# Nanobody variants against an archaeal HTH protein

Target sequence: MKNNFRERILELLKSRPDGLTILDISIQLRANRNTITKYIYELSGAGVINQRRIGVAKLCSLSKYARRDK

Starting nanobody (VHH): QVQLQESGGGLVQAGGSLRLSCAASGRTSSIKMIGWFRQAPGKEREFVATVVWSVDIAVYADFVKGRFTLSRDNAKNMVYLQMNSLKPEDTAVYYCGARTRWTNKPIPGNYDYWGQGTQVTVSS

Predicted complex (target, then binder):
């Protein structure tokens, strides 16, 4: 059994440049929400995805440019 | 382990182009991200661009501003940095680096393997 959620998340976000919530990602990958949250935090720390707030939603999308800490 | 070798550096006039190559060998299946950093004299090594090895997704430093394009050749275990519209301030030694973990920022200290560097000199 392949466990490649990191790559699957990245491929999904590549097809959705407008972004997806963690819930959206978990539904589309048929995966536990807590599992997706773990990988989103990891990939965000690695600098390859970012999260932005739009209203009450928090959207995940691929980074194009490295962010600096404030 | 992983070995990295850069090539393609040289002397070019401002406004010119260069293509840098990084050849990866050894345990390349362990690579999560591979990228380019540069170091000018008297400065710290700074991030330029990186690609996610498995899915060909690139992230760039802000100063790149679309001038550089990073790509990967799956068949040859090569990463390329196409540098266009070069400026004198791009003069530096360019290093290829590989990281085997996802968990840290894309800064030099989080890269596990490095090449020897290739000099890029942009004259005015």
């Amino acid at each position: 059994m392949k466990n490649n959620f990191r790559e699957r998340i990245l491929e999904l976000l590549k097809s959705r440049p407008d972004g997806l919530t963690i819930l959206d990602i978990s539904i589309q990958l048929r995966a536990n929400r807590n599992t997706i949250t773990k990988y989103i935090y990891e990939l965000s720390g690695a600098g390859v995805i970012n999260q932005r707030r739009i209203g009450v939603a928090k959207l995940c999308s691929l980074s194009k440019y490295a962010r600096r800490d404030k | 382990q992983v070995q990295l070798q850069e090539s393609g550096g040289g002397l070019v006039q401002a406004g010119g182009s260069l293509r840098l190559s990084c050849a990866a060998s050894g345990r390349t299946s362990s690579i999560k991200m591979i990228g380019w950093f540069r170091q000018a004299p008297g400065k710290e090594r700074e991030f330029v661009a990186t690609v996610v090895w498995s899915v060909d997704i690139a992230v760039y430093a802000d100063f790149v501003k679309g001038r550089f394009t990073l790509s990967r050749d799956n068949a040859k275990n090569m990463v390329y940095l196409q540098m266009n519209s070069l400026k004198p301030e791009d003069t530096a030694v360019y290093y290829c680096g590989a990281r085997t973990r996802w968990t840290n920022k894309p800064i030099p200290g989080n890269y596990d393997y490095w090449g020897q560097g290739t000099q890029v000199t942009v004259s005015s």

The target is a helix-turn-helix (HTH) domain-containing protein, or possibly one domain of it, from a Candidatus Aenigmatarchaeota archaeon. Numbering runs sequentially along each chain, without an antibody scheme.

The site joins helical target residues (R6, E7, L10, E11, K14, E42, L43, A46) to strand residue L62 and loops around V48 and Y65. The binder's CDR2 lies across L10, while CDR3 reaches R6, E42 and A46. Binder framework residue Y60 makes backbone-to-backbone hydrogen bonds with target K64 and A66.

Every structure and binding outcome here is computed, not measured. Each variant is built on and compared with the incumbent, the best design so far.

## 1. V55→D and W102→Y

This variant shows much poorer predicted binding. In the incumbent, CDR2's V55 packs on target E7, L10 and E11, and hydrogen-bonds through the backbone with K14. CDR3's W102 covers target R6, L10, E42 and L43. The variant has no reliable pose, but aspartate may be repelled by the glutamates, and tyrosine offers a smaller, more polar ring.

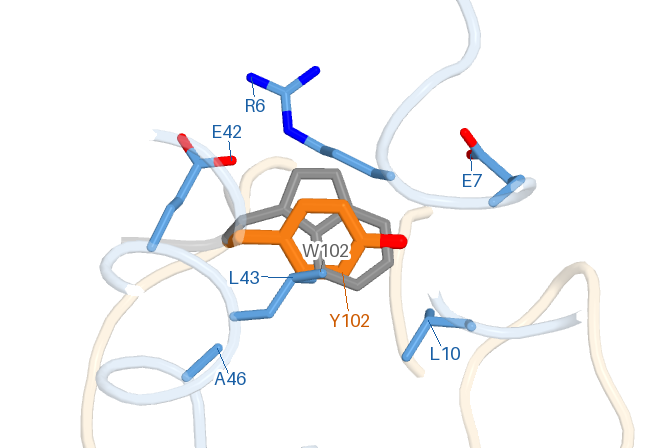
W102→Y laid onto the incumbent's pose near target R6, L10, E42 and L43, with the old side chain gray, the new one orange and target residues blue. Throughout, dashed lines are the polar contacts of just the one model drawn; the text goes by what most predictions agree on, which may be fewer bonds.

## 2. V55→Y and I57→Y

In silico, these swaps should sharply lower affinity. Binder V55 and I57 share target L10, and I57 also reaches L62. Two aromatic rings in place of compact aliphatic groups could crowd this patch, though the model settles on no arrangement that would show it.

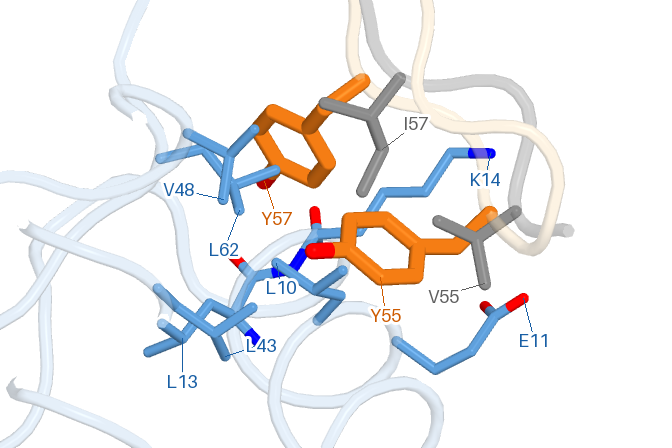
V55→Y and I57→Y on the incumbent's pose, by target L10, E11, K14 and L62.

## 3. S54→F and W102→Y

The variant probably binds far worse, going by the prediction. CDR2's S54 hydrogen-bonds to target E7, which a phenylalanine side chain cannot do. Tyrosine again replaces the binder's broad W102 ring. No trustworthy pose emerges, and either swap could be responsible.

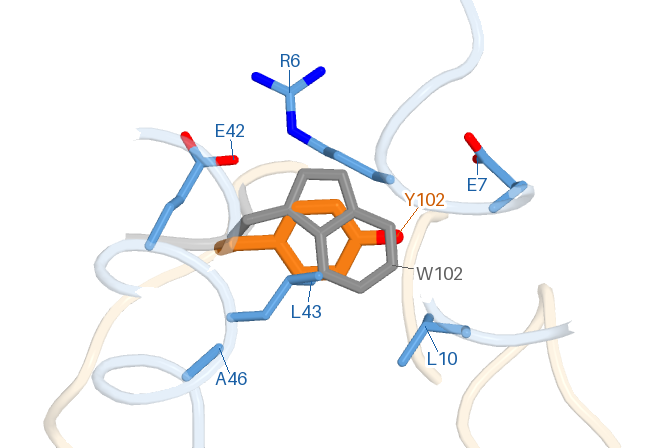
W102→Y on the incumbent's pose, among target R6, L10, E42 and L43.

## 4. V52→I and I57→L

Assuming the binder acquires both swaps, the complex is expected to be much less stable. In CDR2, V52 rests on target L10 and V48, and I57 on L10 and L62. The swaps stay hydrophobic, adding a carbon at 52 and moving a branch at 57, yet the docking becomes uncertain. Shape may therefore matter here as well as hydrophobicity.

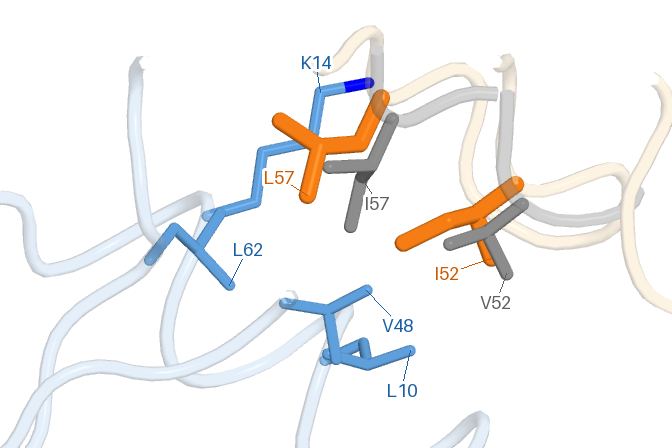
V52→I and I57→L beside target L10, V48 and L62.

## 5. I57→P and K105→R

The variant shows far weaker predicted binding. Proline removes a backbone NH and constrains CDR2 where I57 meets target L10 and L62. CDR3's K105 only grazes target G45, and arginine keeps its charge. Proline looks the more disruptive change, but the pair gives no dependable pose and the swaps are not separated.

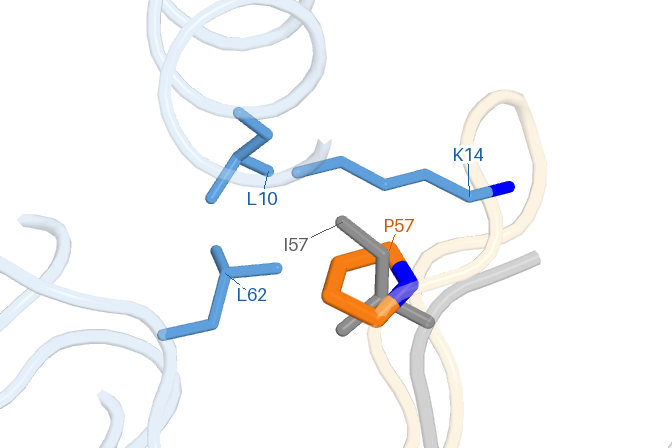
I57→P next to target L10, K14 and L62.

## 6. R99→G and T103→V

In silico, this CDR3 pair should cut affinity substantially. Binder R99 just brushes target A46, while T103 packs on E42. Glycine may loosen the loop, and valine removes a hydroxyl beside an acidic residue. Both explanations are tentative because the variant cannot be placed with confidence.

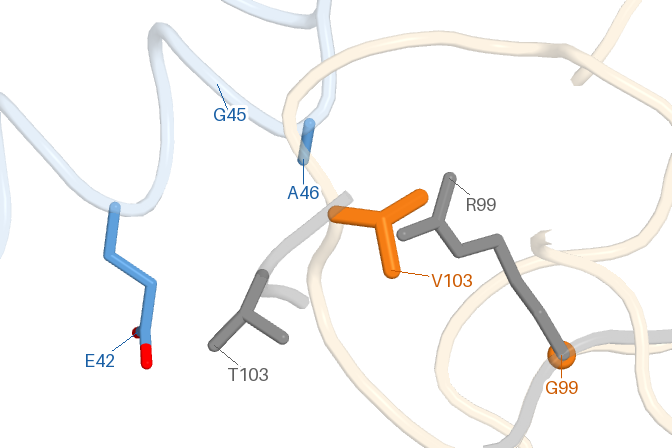
R99→G and T103→V on the incumbent's pose, near target E42, G45 and A46.

## 7. R99→L and W102→Y

The model suggests that this variant binds much worse. Leucine removes the charge of binder R99, at the fringe of target A46, and tyrosine shrinks the ring over target L10 and L43. Again no firm pose results. W102→Y has now fared badly with three different partners, which implicates it without isolating it.

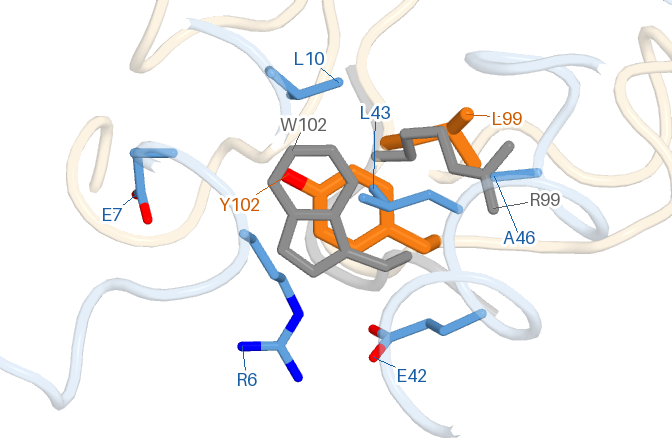
R99→L and W102→Y with target R6, L10, E42, L43 and A46.

## 8. V55→H and N104→S

With these swaps, the complex is predicted to be far less stable. Histidine puts a polar ring where binder V55 fits against target E7, L10 and E11. CDR3's N104 has only glancing contact with target G45 and A46. Losing the valine's fit is a plausible cause, although the variant's position is too uncertain to confirm it.

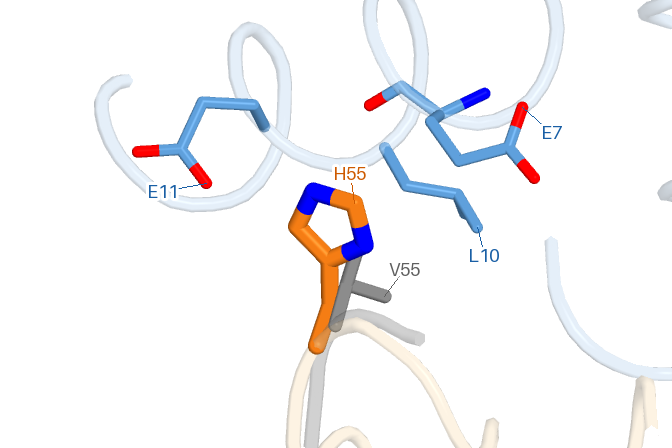
V55→H facing target E7, L10 and E11.

## 9. S54→E and V59→D

The variant shows a large drop in predicted binding. Glutamate replaces the binder's hydrogen-bond partner for target E7 with a like charge. Aspartate replaces CDR2's V59, which nestles among target V48, S63, Y65 and A66. Repulsion and charge burial could both contribute, and no convincing complex is modelled.

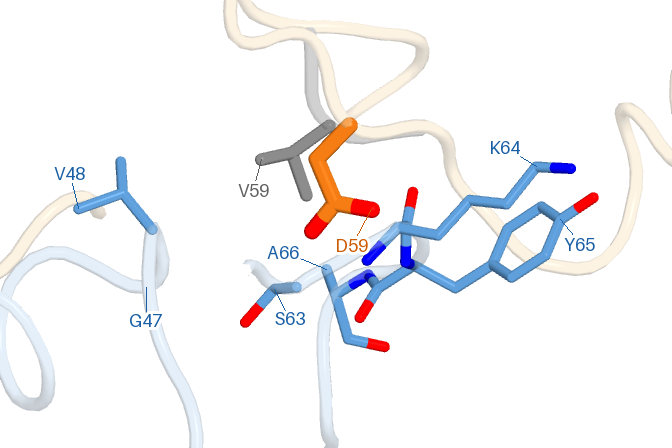
V59→D on the incumbent's pose, among target V48, S63, Y65 and A66.

## 10. I57→V and P106→N

In silico, these swaps should raise affinity. Binder I57 packs on target L10 and L62, whereas the shorter V57 packs on K14 and L62. In CDR3, P106 merely rests on target A46, but N106 hydrogen-bonds to its backbone. Binder W102 loses its L10 contact.

The new bond or an easier CDR2 fit may outweigh that loss. Both swaps carry forward in the new incumbent.

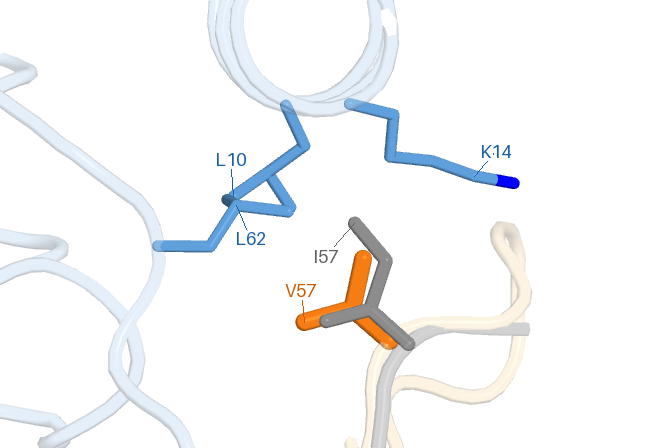
I57→V beside target L10, K14 and L62.

## 11. V55→S and T103→L

This variant probably binds worse, according to the model. Binder V55 packs on three target residues, E7, L10 and E11, while serine hardly reaches L10. Binder L103 only skims target E42 and G45, where threonine packed on E42. V57 picks up target L10, apparently too little to offset the thinner packing at both swapped positions.

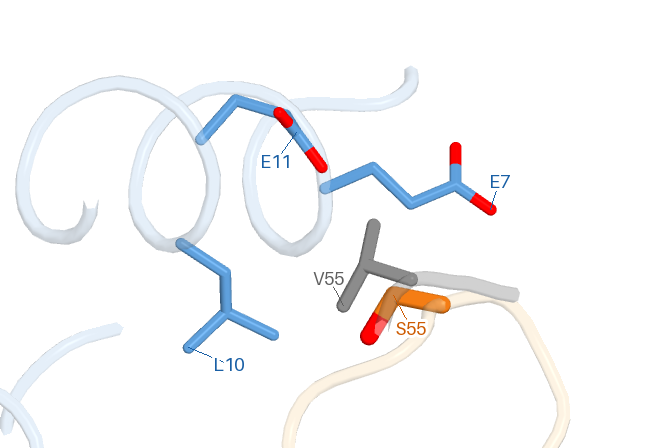
V55→S opposite target E7, L10 and E11.

## 12. R99→Y and W102→F

Assuming the binder takes on both swaps, the modelled complex is much less stable. F102 keeps tryptophan's contacts with target R6, E42 and L43 and adds A46. Y99 makes no lasting contact, where arginine grazed A46.

Two CDR3 hydrogen bonds disappear, from the K105 backbone to the target G45 backbone and from N106 to the A46 backbone. The cost may thus lie in how the loop sits, even though the ring still packs.

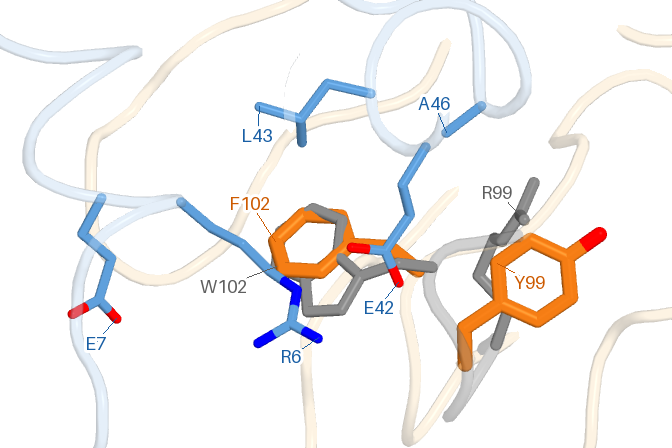
R99→Y and W102→F with target R6, E42, L43 and A46.

## 13. V52→L and R99→I

The variant shows much poorer computed binding and lacks a credible pose. Leucine may be too long for the space binder V52 fills against target L10 and V48. Every variant replacing R99 has also fallen far behind. Its faint contact with target A46 does not explain that, so either it supports CDR3 or the accompanying swaps are responsible.

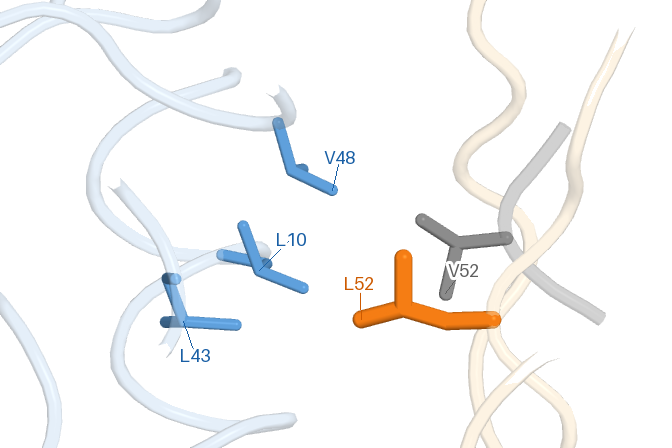
V52→L near target L10, L43 and V48.

## 14. V52→T and V57→P

In silico, the pair should greatly reduce affinity. Threonine matches the shape of binder V52 but brings a hydroxyl to hydrophobic target L10 and V48. Proline may distort CDR2 where V57 meets target K14 and L62. Neither idea can be checked, since the docking is unresolved.

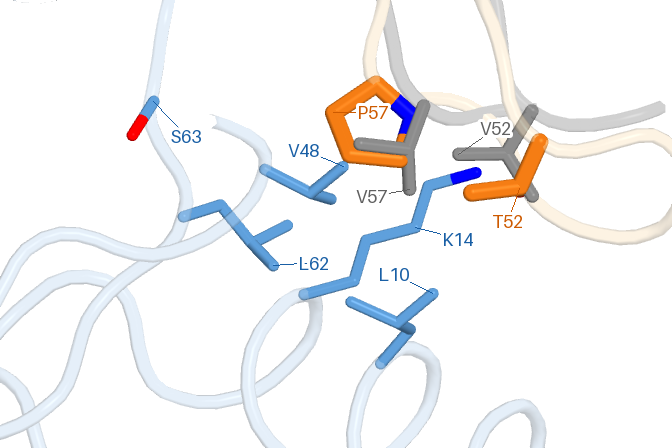
V52→T and V57→P with target L10, K14, V48 and L62.

## 15. S54→N and A58→V

This variant probably binds better, the model indicates. Like serine, binder N54 hydrogen-bonds to target E7 and packs on it. V58, also in CDR2, stays as marginal to target S63 and K64 as alanine was. These unchanged contacts do not explain the gain, though the amide may reach E7 more comfortably or valine may steady the backbone. The variant becomes the incumbent.

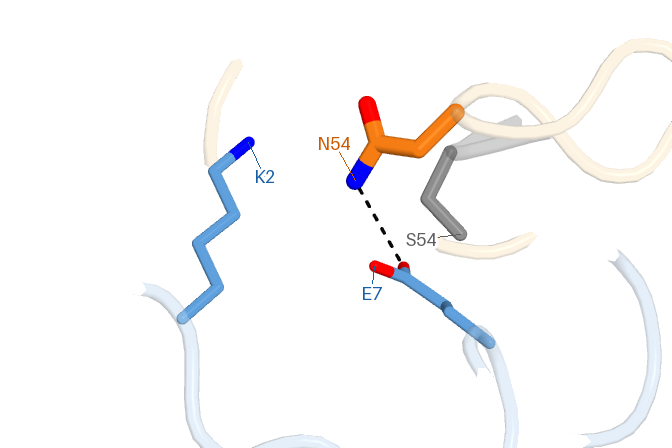
S54→N near target K2 and E7.

## 16. N54→G and N104→D

With both swaps in the binder, the complex is expected to be far less stable. G54 loses asparagine's hydrogen bond and packing with target E7. D104 skims target G45 and A46 as before, but adds negative charge to CDR3. Binder T103 leaves target E42, while V52 gains V48. The lost E7 bond is a likely contributor, consistent with the F54 and E54 variants.

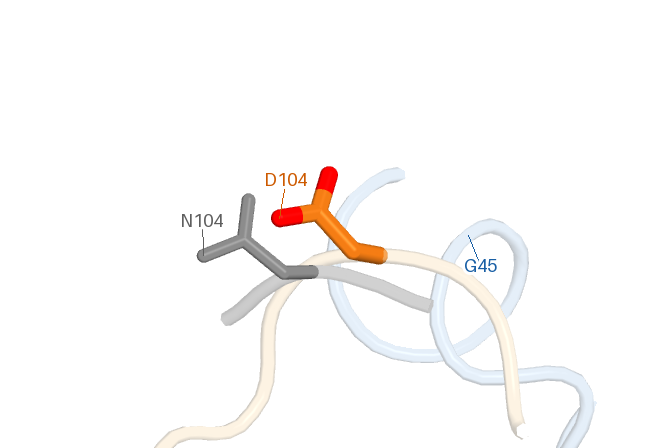
N104→D beside target G45.

## 17. V55→D and K105→R

The variant shows far poorer predicted binding, with no secure placement on the target. Aspartate again puts a carboxylate where binder V55 lies against target E7, L10 and E11, so repulsion is plausible. Arginine lengthens K105, which scarcely meets target G45. Each swap has appeared before in a poor variant, but neither has been tried alone.

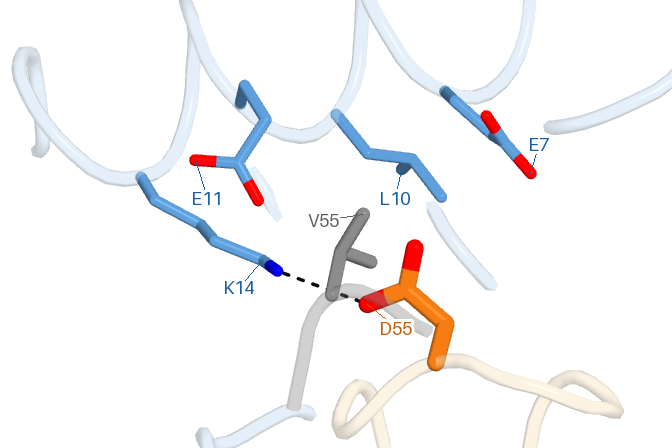
V55→D among target E7, L10, E11 and K14.

## 18. V57→Y and N104→M

In silico, these swaps should lower affinity. Binder V57 packs on target K14 and L62, while Y57 spreads over L10, V48, L62, A66, R67 and R68. M104 only grazes target G45, where asparagine also brushed A46.

The pose shifts. Binder M33 moves from target V48 to A46, V52 trades L10 for A46 and V48, and N54 loses its bond to E7. The large ring seems to win its contacts by displacing the rest of the interface.

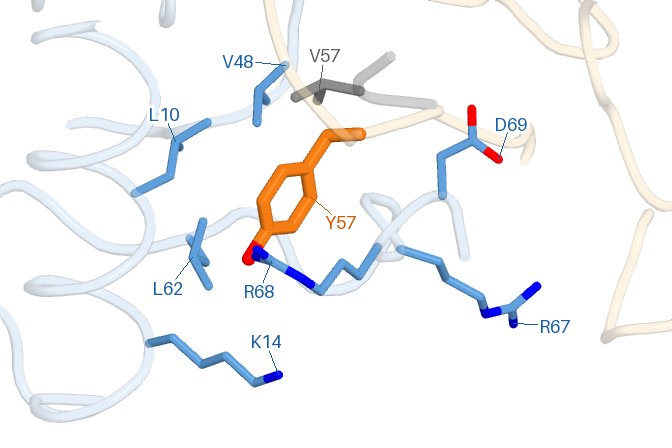
V57→Y with the old binder laid onto the new pose, near target L10, V48, L62, R67 and R68.

## 19. K105→V and Y111→V

The model has this variant probably binding better. In CDR3, K105 barely meets target G45, whereas V105 forms a backbone-to-backbone hydrogen bond with A46. Position 111 has no stable target contact before or after. Binder N106 gains a hydrogen bond to the target R67 backbone, while M33 loses target V48 and T103 loses E42.

Valine's side chain cannot hydrogen-bond, so the gain may come from repositioning CDR3, through either swap. Both are kept.

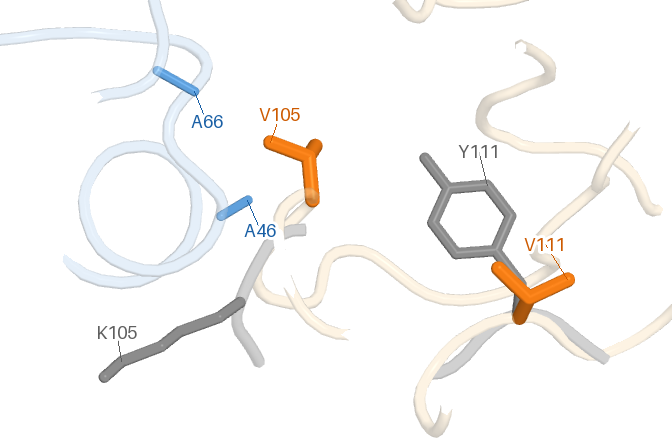
K105→V and Y111→V with the old binder laid onto the new pose, near target A46 and A66.

## The best design

Variant 19 is the best overall, with a confidently modelled interface and far better predicted binding than the start. It carries S54→N, I57→V, A58→V, K105→V, P106→N and Y111→V.

Final sequence: QVQLQESGGGLVQAGGSLRLSCAASGRTSSIKMIGWFRQAPGKEREFVATVVWNVDVVVYADFVKGRFTLSRDNAKNMVYLQMNSLKPEDTAVYYCGARTRWTNVNIPGNVDYWGQGTQVTVSS

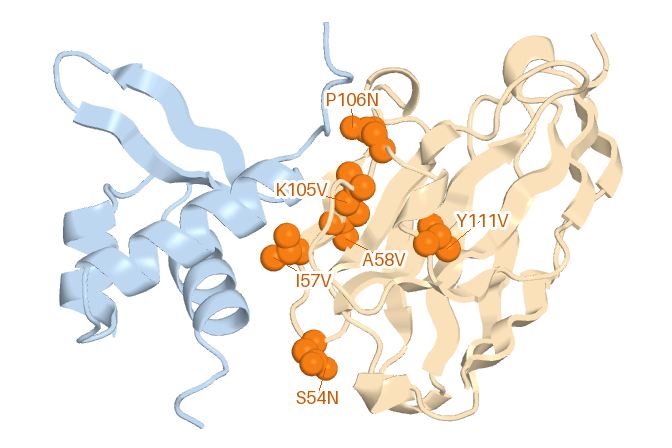
The whole final complex, with the target pale blue, the binder pale orange and side chains that differ from the start as orange spheres.

## What this target wants

Because all swaps came in pairs, single-position preferences are inferences. The predictions favor compact valines in CDR2: V52 on target L10, V55 on E7, L10 and E11, V57 on K14 and L62, and V59 on V48, Y65 and A66. Binder position 54 suits a neutral hydrogen-bond donor for target E7, with asparagine in the best design. Framework F47 and Y60, never varied, hold the target loop around A66.

In CDR3, the predictions favor W102 across target R6, E7, L10, E42 and L43, with V105 and N106 bonding to the target backbone at A46 and R67. They also support keeping R99, despite its minimal contact.

They disfavor acids at binder positions 54, 55 and 59, rings at 54, 55 and 57, and smaller aromatics at 102. Trimming 54 to glycine or 55 to serine also looks costly, and even conservative replacements of V52 appear only in variants with much weaker predicted binding.